Interviewer: What is the starting design, and how does it sit on its target?

Designer: It is a nanobody modelled against the bacterial plasmid stabilization protein ParE, with all three CDR loops touching the target. Every structure and binding effect here is computed, not measured.

Interviewer: The ParE sequence is: MAHIKLTRRANLDLVAIYDYSTEQWGEHVADEYINGLQNVLLLLQDNPKLLTYNPTISSRFQCFRHQKHWLICETIGDVIIVLTVLHTSMNLLENLKKYEPSLEQEAETLYKRLKN

The starting nanobody is: QVQLVESGGGLVQPGGSLRLSCAASGFILFSYRSSWVRQAPGEGFEWVSSIDTFGDTYDGDSAKGRFTTSRDDAKNTLYLQMSNLQPEDTGVYYCATTYEFDDDLGPDSWGQGTQVTVSS

Predicted complex (target, then binder):
Amino acid sequence: MAHIKLTRRANLDLVAIYDYSTEQWGEHVADEYINGLQNVLLLLQDNPKLLTYNPTISSRFQCFRHQKHWLICETIGDVIIVLTVLHTSMNLLENLKKYEPSLEQEAETLYKRLKN
Amino acid sequence: QVQLVESGGGLVQPGGSLRLSCAASGFILFSYRSSWVRQAPGEGFEWVSSIDTFGDTYDGDSAKGRFTTSRDDAKNTLYLQMSNLQPEDTGVYYCATTYEFDDDLGPDSWGQGTQVTVSS
């Protein structure tokens, strides 16, 4: 069993996803989408091997797809850190490559705070 | 809609018990630190208890030995089990969320509250 932790960036991504979904399709659809994401996080916590590398998305980070979004993660010890949540329509390879240093720093900062 | 909704309050006799619930919608509760806070009539706010993202709980002086905070991650709901209630526990009980590591308020950082009244 692993522990799921979200960076500030990932939490803000979820808020933005909910707000957009509410505006486009209403609260019922948005509520169901967020509930689905919550269930995915619980599933990954119980089954960390479901996180895999996908070279078309990132050679550095683990990934998991839920519907229209990719969860971008890094596992450090028994902690799965959700770094960001990105829409499938984005140029993911290019964006993740550009932001790798900041995503890595955010993960390390979070992990150090967890150990202290 | 992004919101926290408290429920389960009511009128109880001294020594009684209540279980409060705080249902979150629009965001994922276990990714935040969650707290119970109460306000007696004409008084300031008092921190009751908190639960962190690991599920570890932290109790204020008024809660120790009588109240238990828990979170059901599958139901996206925070609970406060109160026992041996006394008149000084009367007040409005709120749930609140913060980001665990930077103390900023969460998406809907304060619910509407639920009234607890302890009297004979």
């Amino acid at each position: 069993m692993a522990h799921i932790k979200l960076t500030r960036r990932a939490n803000l991504d979820l808020v933005a996803i909910y707000d957009y979904s509410t505006e486009q399709w209403g609260e019922h659809v948005a509520d169901e989408y967020i509930n689905g994401l919550q269930n995915v996080l619980l599933l990954l916590q119980d089954n960390p091997k479901l996180l895999t590398y996908n070279p078309t998305i990132s050679s550095r980070f683990q990934c998991f797809r839920h519907q229209k979004h990719w969860l971008i993660c890094e596992t450090i010890g028994d902690v799965i850190i959700v770094l960001t949540v990105l829409h499938t329509s984005m140029n993911l390879l290019e964006n993740l490559k550009k932001y790798e240093p900041s995503l890595e720093q955010e993960a390390e900062t979070l992990y150090k705070r967890l150990k202290n | 809609q992004v919101q926290l909704v408290e429920s389960g309050g009511g009128l109880v006799q001294p020594g009684g018990s209540l279980r409060l619930s705080c249902a979150a919608s629009g965001f994922i509760l276990f990714s935040y630190r969650s707290s119970w806070v109460r306000q007696a009539p004409g008084e300031g706010f008092e921190w009751v208890s908190s639960i962190d993202t690991f599920g570890d709980t932290y109790d204020g002086d008024s809660a120790k030995g009588r109240f238990t905070t828990s979170r059901d991650d599958a139901k996206n709901t925070l609970y406060l089990q109160m026992s041996n209630l006394q008149p000084e526990d009367t007040g409005v009980y709120y749930c609140a969320t913060t980001y665990e590591f930077d103390d900023d308020l969460g998406p809907d950082s304060w619910g509407q509250g639920t009234q607890v009244t302890v009297s004979s």

Numbering sequentially along each chain, rather than by an antibody scheme, what meets what?

Designer: The binder's CDR1 lies against ParE's helices, around N11, L14, Q38, L41 and L42. CDR2 meets the target strand carrying H3 and K5. CDR3 reaches ParE's R8 and a helix bearing L110, R113 and L114. Our template is always the best design so far.

Interviewer: Take F30->W in CDR1 with T53->S in CDR2. F30 rests on ParE's L41 and L42, while T53 packs against and hydrogen-bonds to its K5. Does this pair impair binding?

Designer: No, it improves predicted binding and becomes the template. W30 touches the target's I4, Q38 and L41, S53 keeps a hydrogen bond to K5, and the binder's D103 gains a salt bridge to ParE's R113. The larger ring may span this mostly hydrophobic patch better, but neither mutation is tested alone.

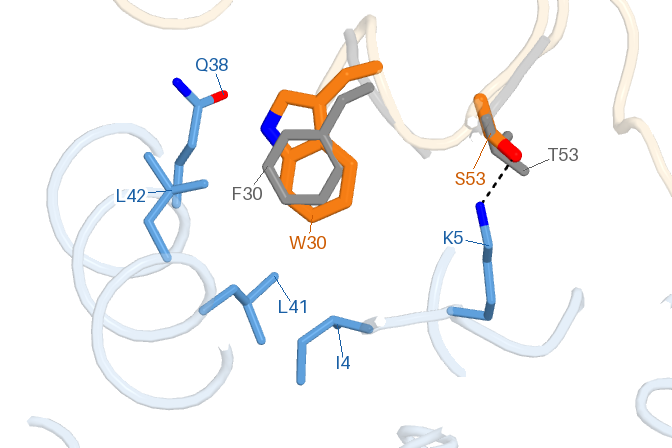
F30->W and T53->S near ParE's I4, K5, Q38, L41 and L42, with old side chains gray, new ones orange and target residues blue. Each close-up shows one of several predicted models, with close polar atoms joined by dashes; the description keeps to bonds found in a majority of the models.

Interviewer: In CDR3, L105 only grazes ParE's R8, and G106 makes no lasting contact. Does the variant with L105->N and G106->T gain or lose affinity?

Designer: It gains a great deal of predicted affinity, and both mutations carry forward. Neither new residue touches the target steadily, so contacts don't explain it. Replacing a greasy leucine and a flexible glycine might favor a useful loop shape.

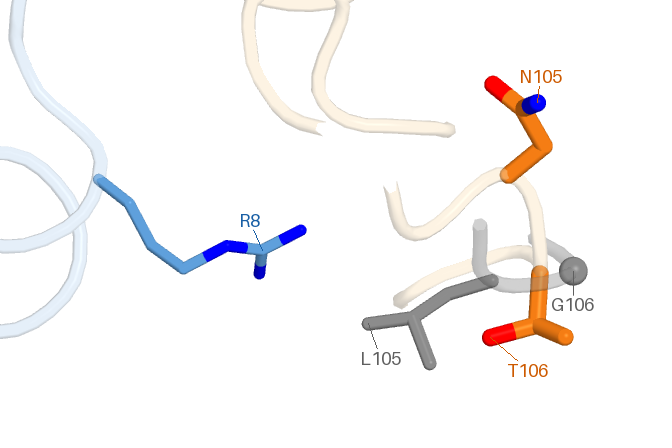
L105->N and G106->T, with ParE's R8.

Interviewer: G26 in CDR1 brushes the target's L14, V15 and Y18. Would swapping the template for the G26->E variant improve our hit?

Designer: No, the prediction is a large setback. E26 lies against ParE's Y18 but brings a negative charge near its D19, and the binder's V2 loses touch with V15. Repulsion is a plausible cause, as is losing glycine's backbone freedom.

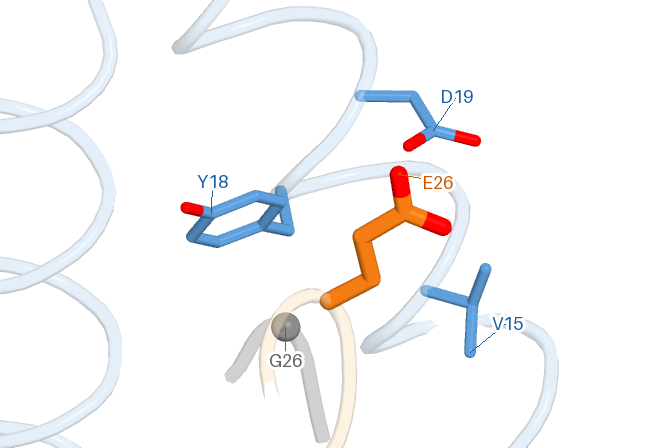
G26->E beside ParE's V15, Y18 and D19.

Interviewer: F54 in CDR2 sits against ParE's K5 and L114. Your verdict on F54->W: tighter, looser or the same?

Designer: Tighter in the model, so W54 joins the template. It keeps both neighbors and also reaches the target's H3. The broader ring probably covers more of the surface between strand and helix.

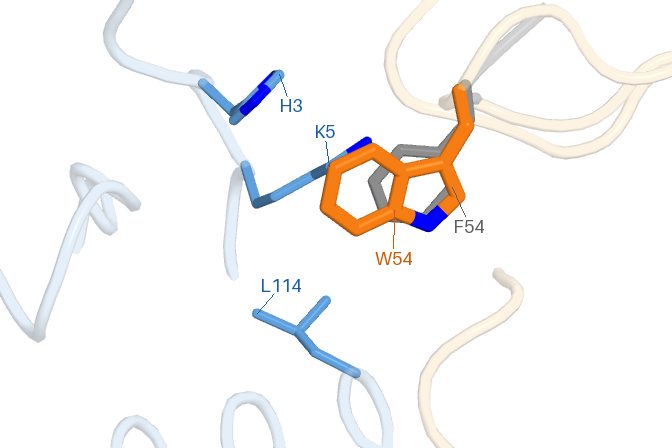
F54->W with ParE's H3, K5 and L114.

Interviewer: W54 now touches those residues, and F101 in CDR3 contacts the target's K5, L110, R113 and L114. How would W54->F with F101->Y change engagement?

Designer: It sharply weakens predicted engagement. F54 has the same neighbors as W54, while Y101 stays on the helix and hydrogen-bonds to R113 through backbone but loses K5. Undoing the tryptophan likely explains part of the drop, and the added hydroxyl may fit poorly among leucines.

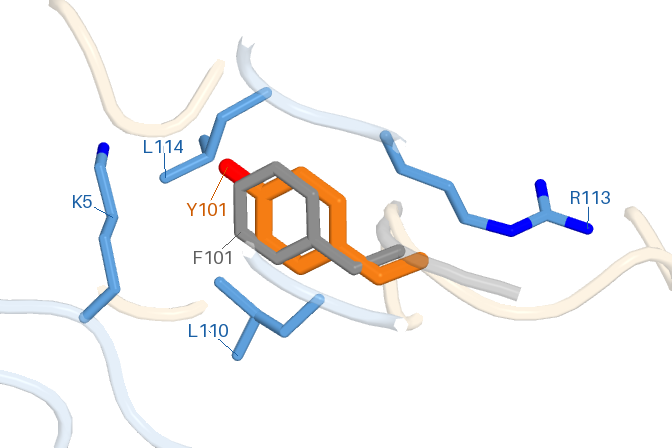
F101->Y with ParE's K5, L110, R113 and L114.

Interviewer: Y99 in CDR3 lies against ParE's T7 and R8 and hydrogen-bonds to the backbone of L6 and R8. Does Y99->T give better affinity than the template?

Designer: No, far poorer predicted affinity, with no reliable pose from which to read contacts. Threonine has a hydroxyl, but presumably lacks the reach and flat surface of tyrosine.

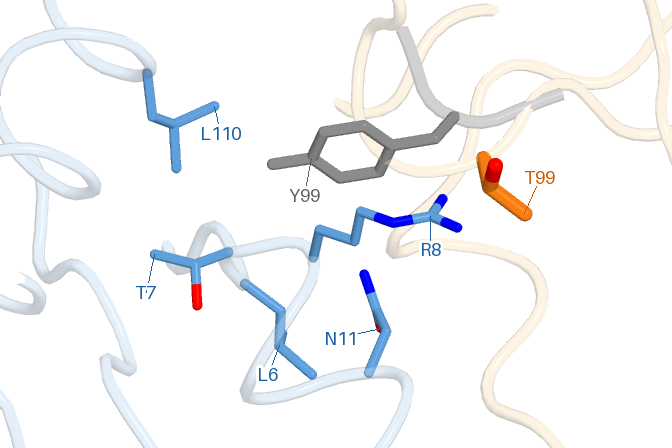
Y99->T near ParE's L6, T7, R8, N11 and L110.

Interviewer: Y32 in CDR1 leans on the target's N11, and Y99 holds L6 through R8. Does Y32->L with Y99->G impair binding?

Designer: Yes, predicted binding is badly impaired, and the complex can't be placed with confidence. Glycine probably leaves a hole where Y99 sat, though the share owed to L32 is unknown.

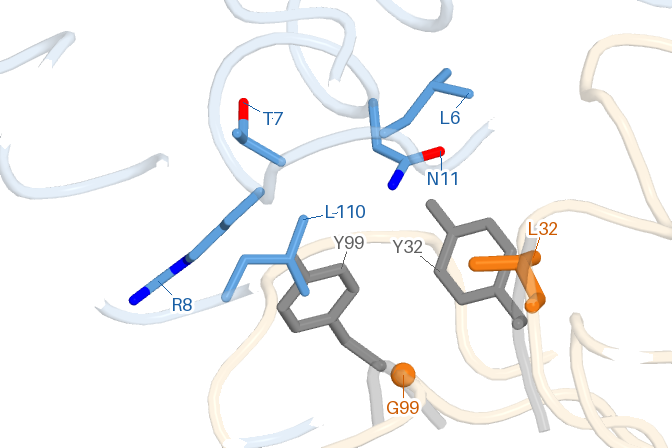
Y32->L and Y99->G near ParE's L6, T7, R8, N11 and L110.

Interviewer: Y99->S with D103->S replaces that same tyrosine and the CDR3 aspartate paired with ParE's R113. Is affinity gained or lost?

Designer: The variant is predicted to lose heavily, and its pose is uncertain. Serine offers neither a ring nor a charge. Since shortening position 99 is costly by itself, this says little about D103.

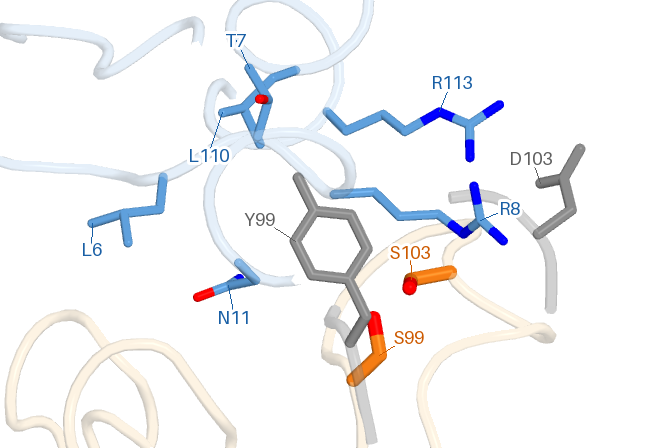
Y99->S and D103->S near ParE's L6, T7, R8, N11, L110 and R113.

Interviewer: Y99->M puts a long, flexible side chain where the tyrosine meets the target's L6, T7 and R8. Would that improve our hit?

Designer: No, it is a major computed setback. M99 touches ParE's R8 and L12 but makes no hydrogen bonds to their backbone, and the binder's D108 loses a salt bridge to R8. Hydrophobic bulk alone seems insufficient here.

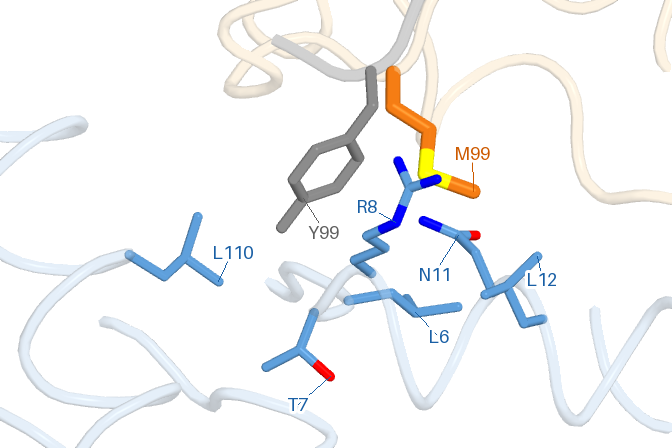
Y99->M near ParE's L6, T7, R8, N11, L12 and L110.

Interviewer: Y99->L with F101->Q changes the ring on ParE's T7 and R8 and the ring on its K5, L110, R113 and L114. Tighter, looser or the same?

Designer: Much looser, as modelled. L99 touches the target's R8 and N11 without tyrosine's hydrogen bonds. Q101 packs only against L110, with a backbone hydrogen bond to R113, and the binder's D108 again lets go of R8. Losing either ring could contribute.

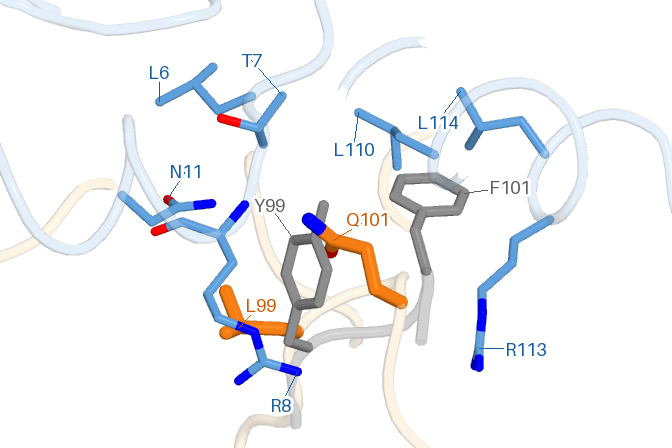
Y99->L and F101->Q near ParE's L6, T7, R8, N11, L110, R113 and L114.

Interviewer: Y32 touches the target's N11, and F101 its K5 and the L110 helix. How would Y32->R with F101->L change engagement?

Designer: Predicted engagement weakens greatly, and no trustworthy pose emerges. Arginine may be unwelcome near ParE's R8, and leucine may underfill the phenylalanine's site, but these effects can't be separated.

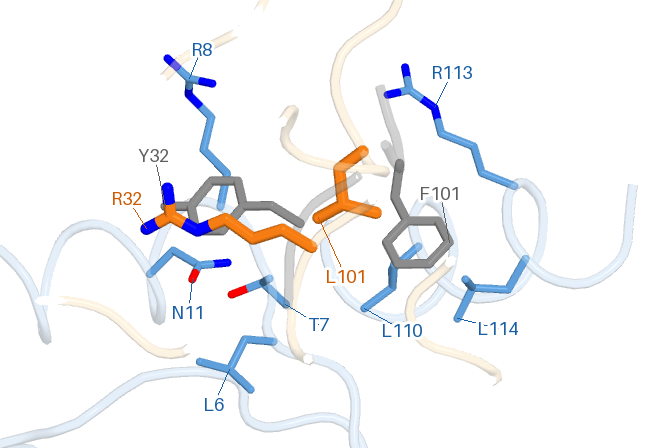
Y32->R and F101->L near ParE's L6, T7, R8, N11, L110, R113 and L114.

Interviewer: In CDR3, D103 forms a salt bridge with ParE's R113, and D104 skims its R8. Does D103->E with D104->T give better affinity?

Designer: No, predicted affinity is about equal, so the template stays. E103 keeps the salt bridge, and T104 is just as marginal a contact. Either acid apparently serves at 103, while the charge at 104 looks dispensable.

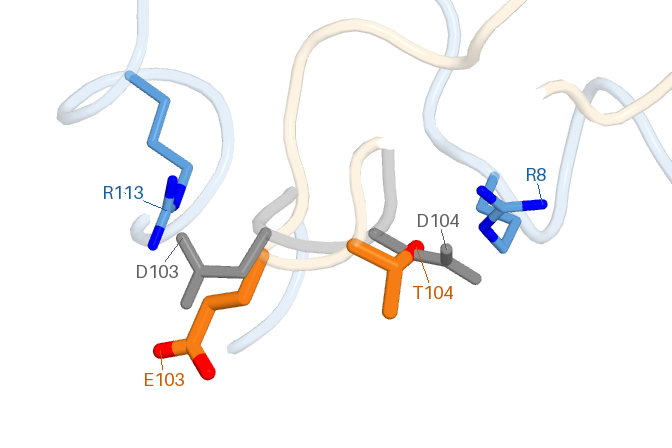
D103->E and D104->T with ParE's R8 and R113.

Interviewer: W54 covers the target's H3, K5 and L114, while Y99 packs and hydrogen-bonds along L6 to R8. Does W54->Q with Y99->F impair binding?

Designer: Yes, predicted binding is impaired, though less than with the other replacements of Y99. F99 still lies on ParE's T7 and R8, without the hydrogen bonds. Q54 hardly reaches K5 or L114, and the binder's S53 loses its backbone hydrogen bond to K5. The ring at 99 may preserve the fit, but the hydroxyl's value is entangled with the loss of W54.

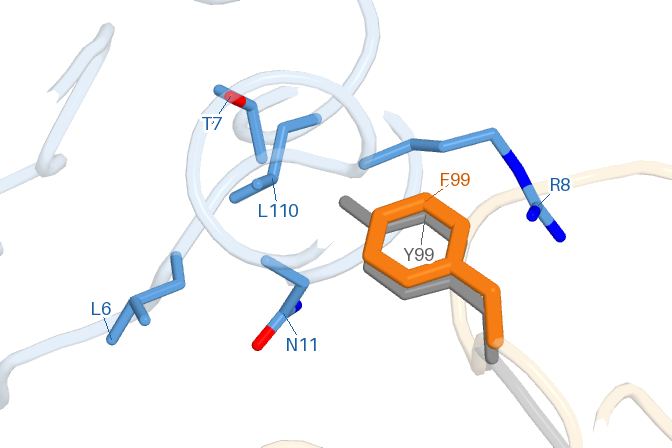
Y99->F near ParE's L6, T7, R8, N11 and L110.

Interviewer: Y99->T with F101->N puts small polar residues in place of the rings on ParE's R8 and L110 regions. Does the variant gain or lose affinity?

Designer: It loses much of its predicted affinity and has no dependable pose. T99 alone already does that, so we learn only that N101 offers no rescue.

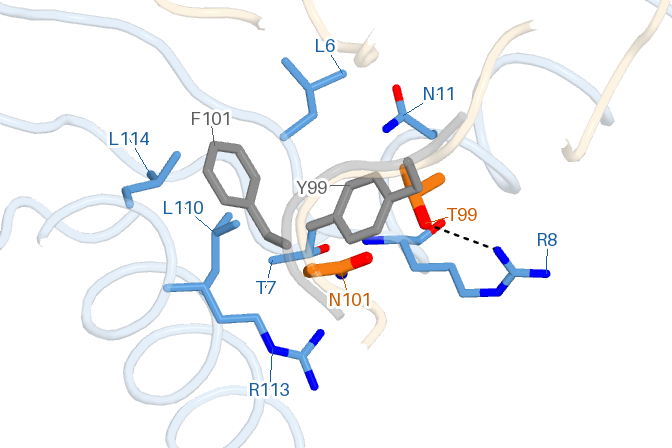
Y99->T and F101->N near ParE's L6, T7, R8, N11, L110, R113 and L114.

Interviewer: In the template's CDR1, W30 spans the target's I4, Q38, L41 and L42, and Y32 touches N11. Would W30->Y with Y32->L improve our hit?

Designer: No, the model gives a large setback. Y30 keeps ParE's L41 and L42 but loses I4 and Q38, and L32 scarcely meets N11. Reduced coverage at either position could be responsible.

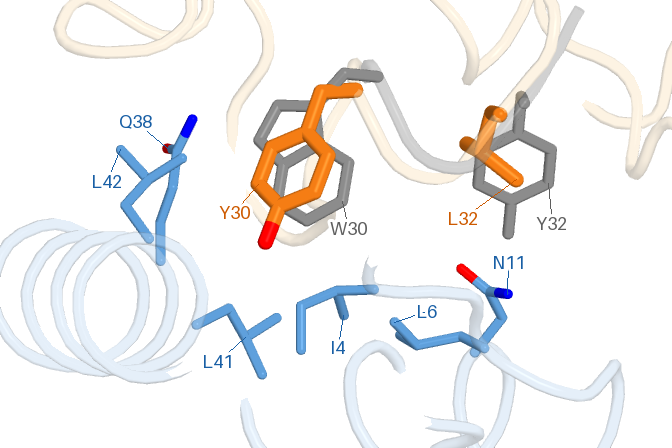
W30->Y and Y32->L near ParE's I4, L6, N11, Q38, L41 and L42.

Interviewer: D104 in CDR3 has only that faint contact with ParE's R8. For D104->P, tighter, looser or the same?

Designer: Far looser in the prediction. P104 makes no steady contact, the binder's F101 loses ParE's K5, and D103 loses its salt bridge to R113. Since threonine is tolerated here alongside E103, proline's rigid backbone, rather than the missing charge, probably disturbs the loop.

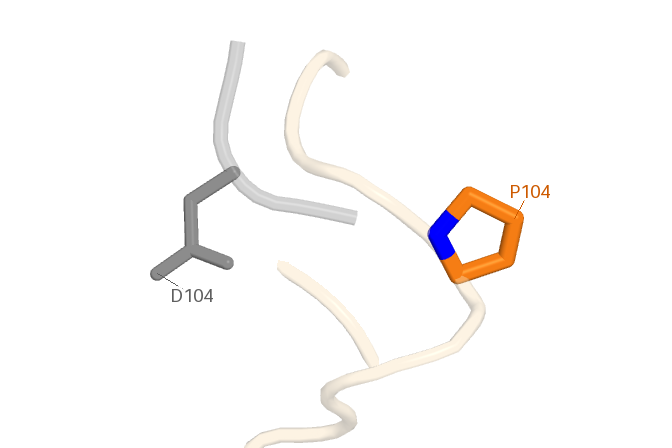
D104->P, with the old binder laid onto the new pose and no target residue close enough to draw.

Interviewer: Which design comes out best overall?

Designer: The template carrying F30->W, T53->S, F54->W, L105->N and G106->T. It is predicted to bind far better than the start, with a confidently modelled interface. Its sequence is: QVQLVESGGGLVQPGGSLRLSCAASGFILWSYRSSWVRQAPGEGFEWVSSIDSWGDTYDGDSAKGRFTTSRDDAKNTLYLQMSNLQPEDTGVYYCATTYEFDDDNTPDSWGQGTQVTVSS

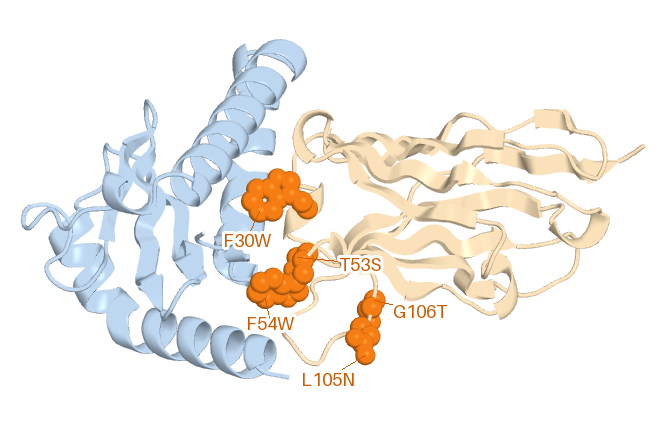
The final complex, with ParE pale blue, the binder pale orange and side chains that differ from the start as orange spheres.

Interviewer: So what does ParE want from a binder?

Designer: The predictions favor aromatic coverage supported by hydrogen bonds. The clearest case is tyrosine at binder position 99, whose ring lies on ParE's T7 and R8 and whose hydroxyl can reach the target backbone. Tryptophan is favored at 54, over ParE's H3, K5 and L114. W30, Y32 and F101 also look worth keeping, although they are only changed alongside other mutations.

Around these, the binder's S31 and S53 hydrogen-bond to ParE's N11 and K5. Acids at binder positions 102 and 108 pair with the target's R8, and one at 103 with R113. The N105 and T106 pair is favored despite making no steady contact. The predictions argue against small or aliphatic residues at 99, glutamate at 26 near ParE's D19, and proline at 104.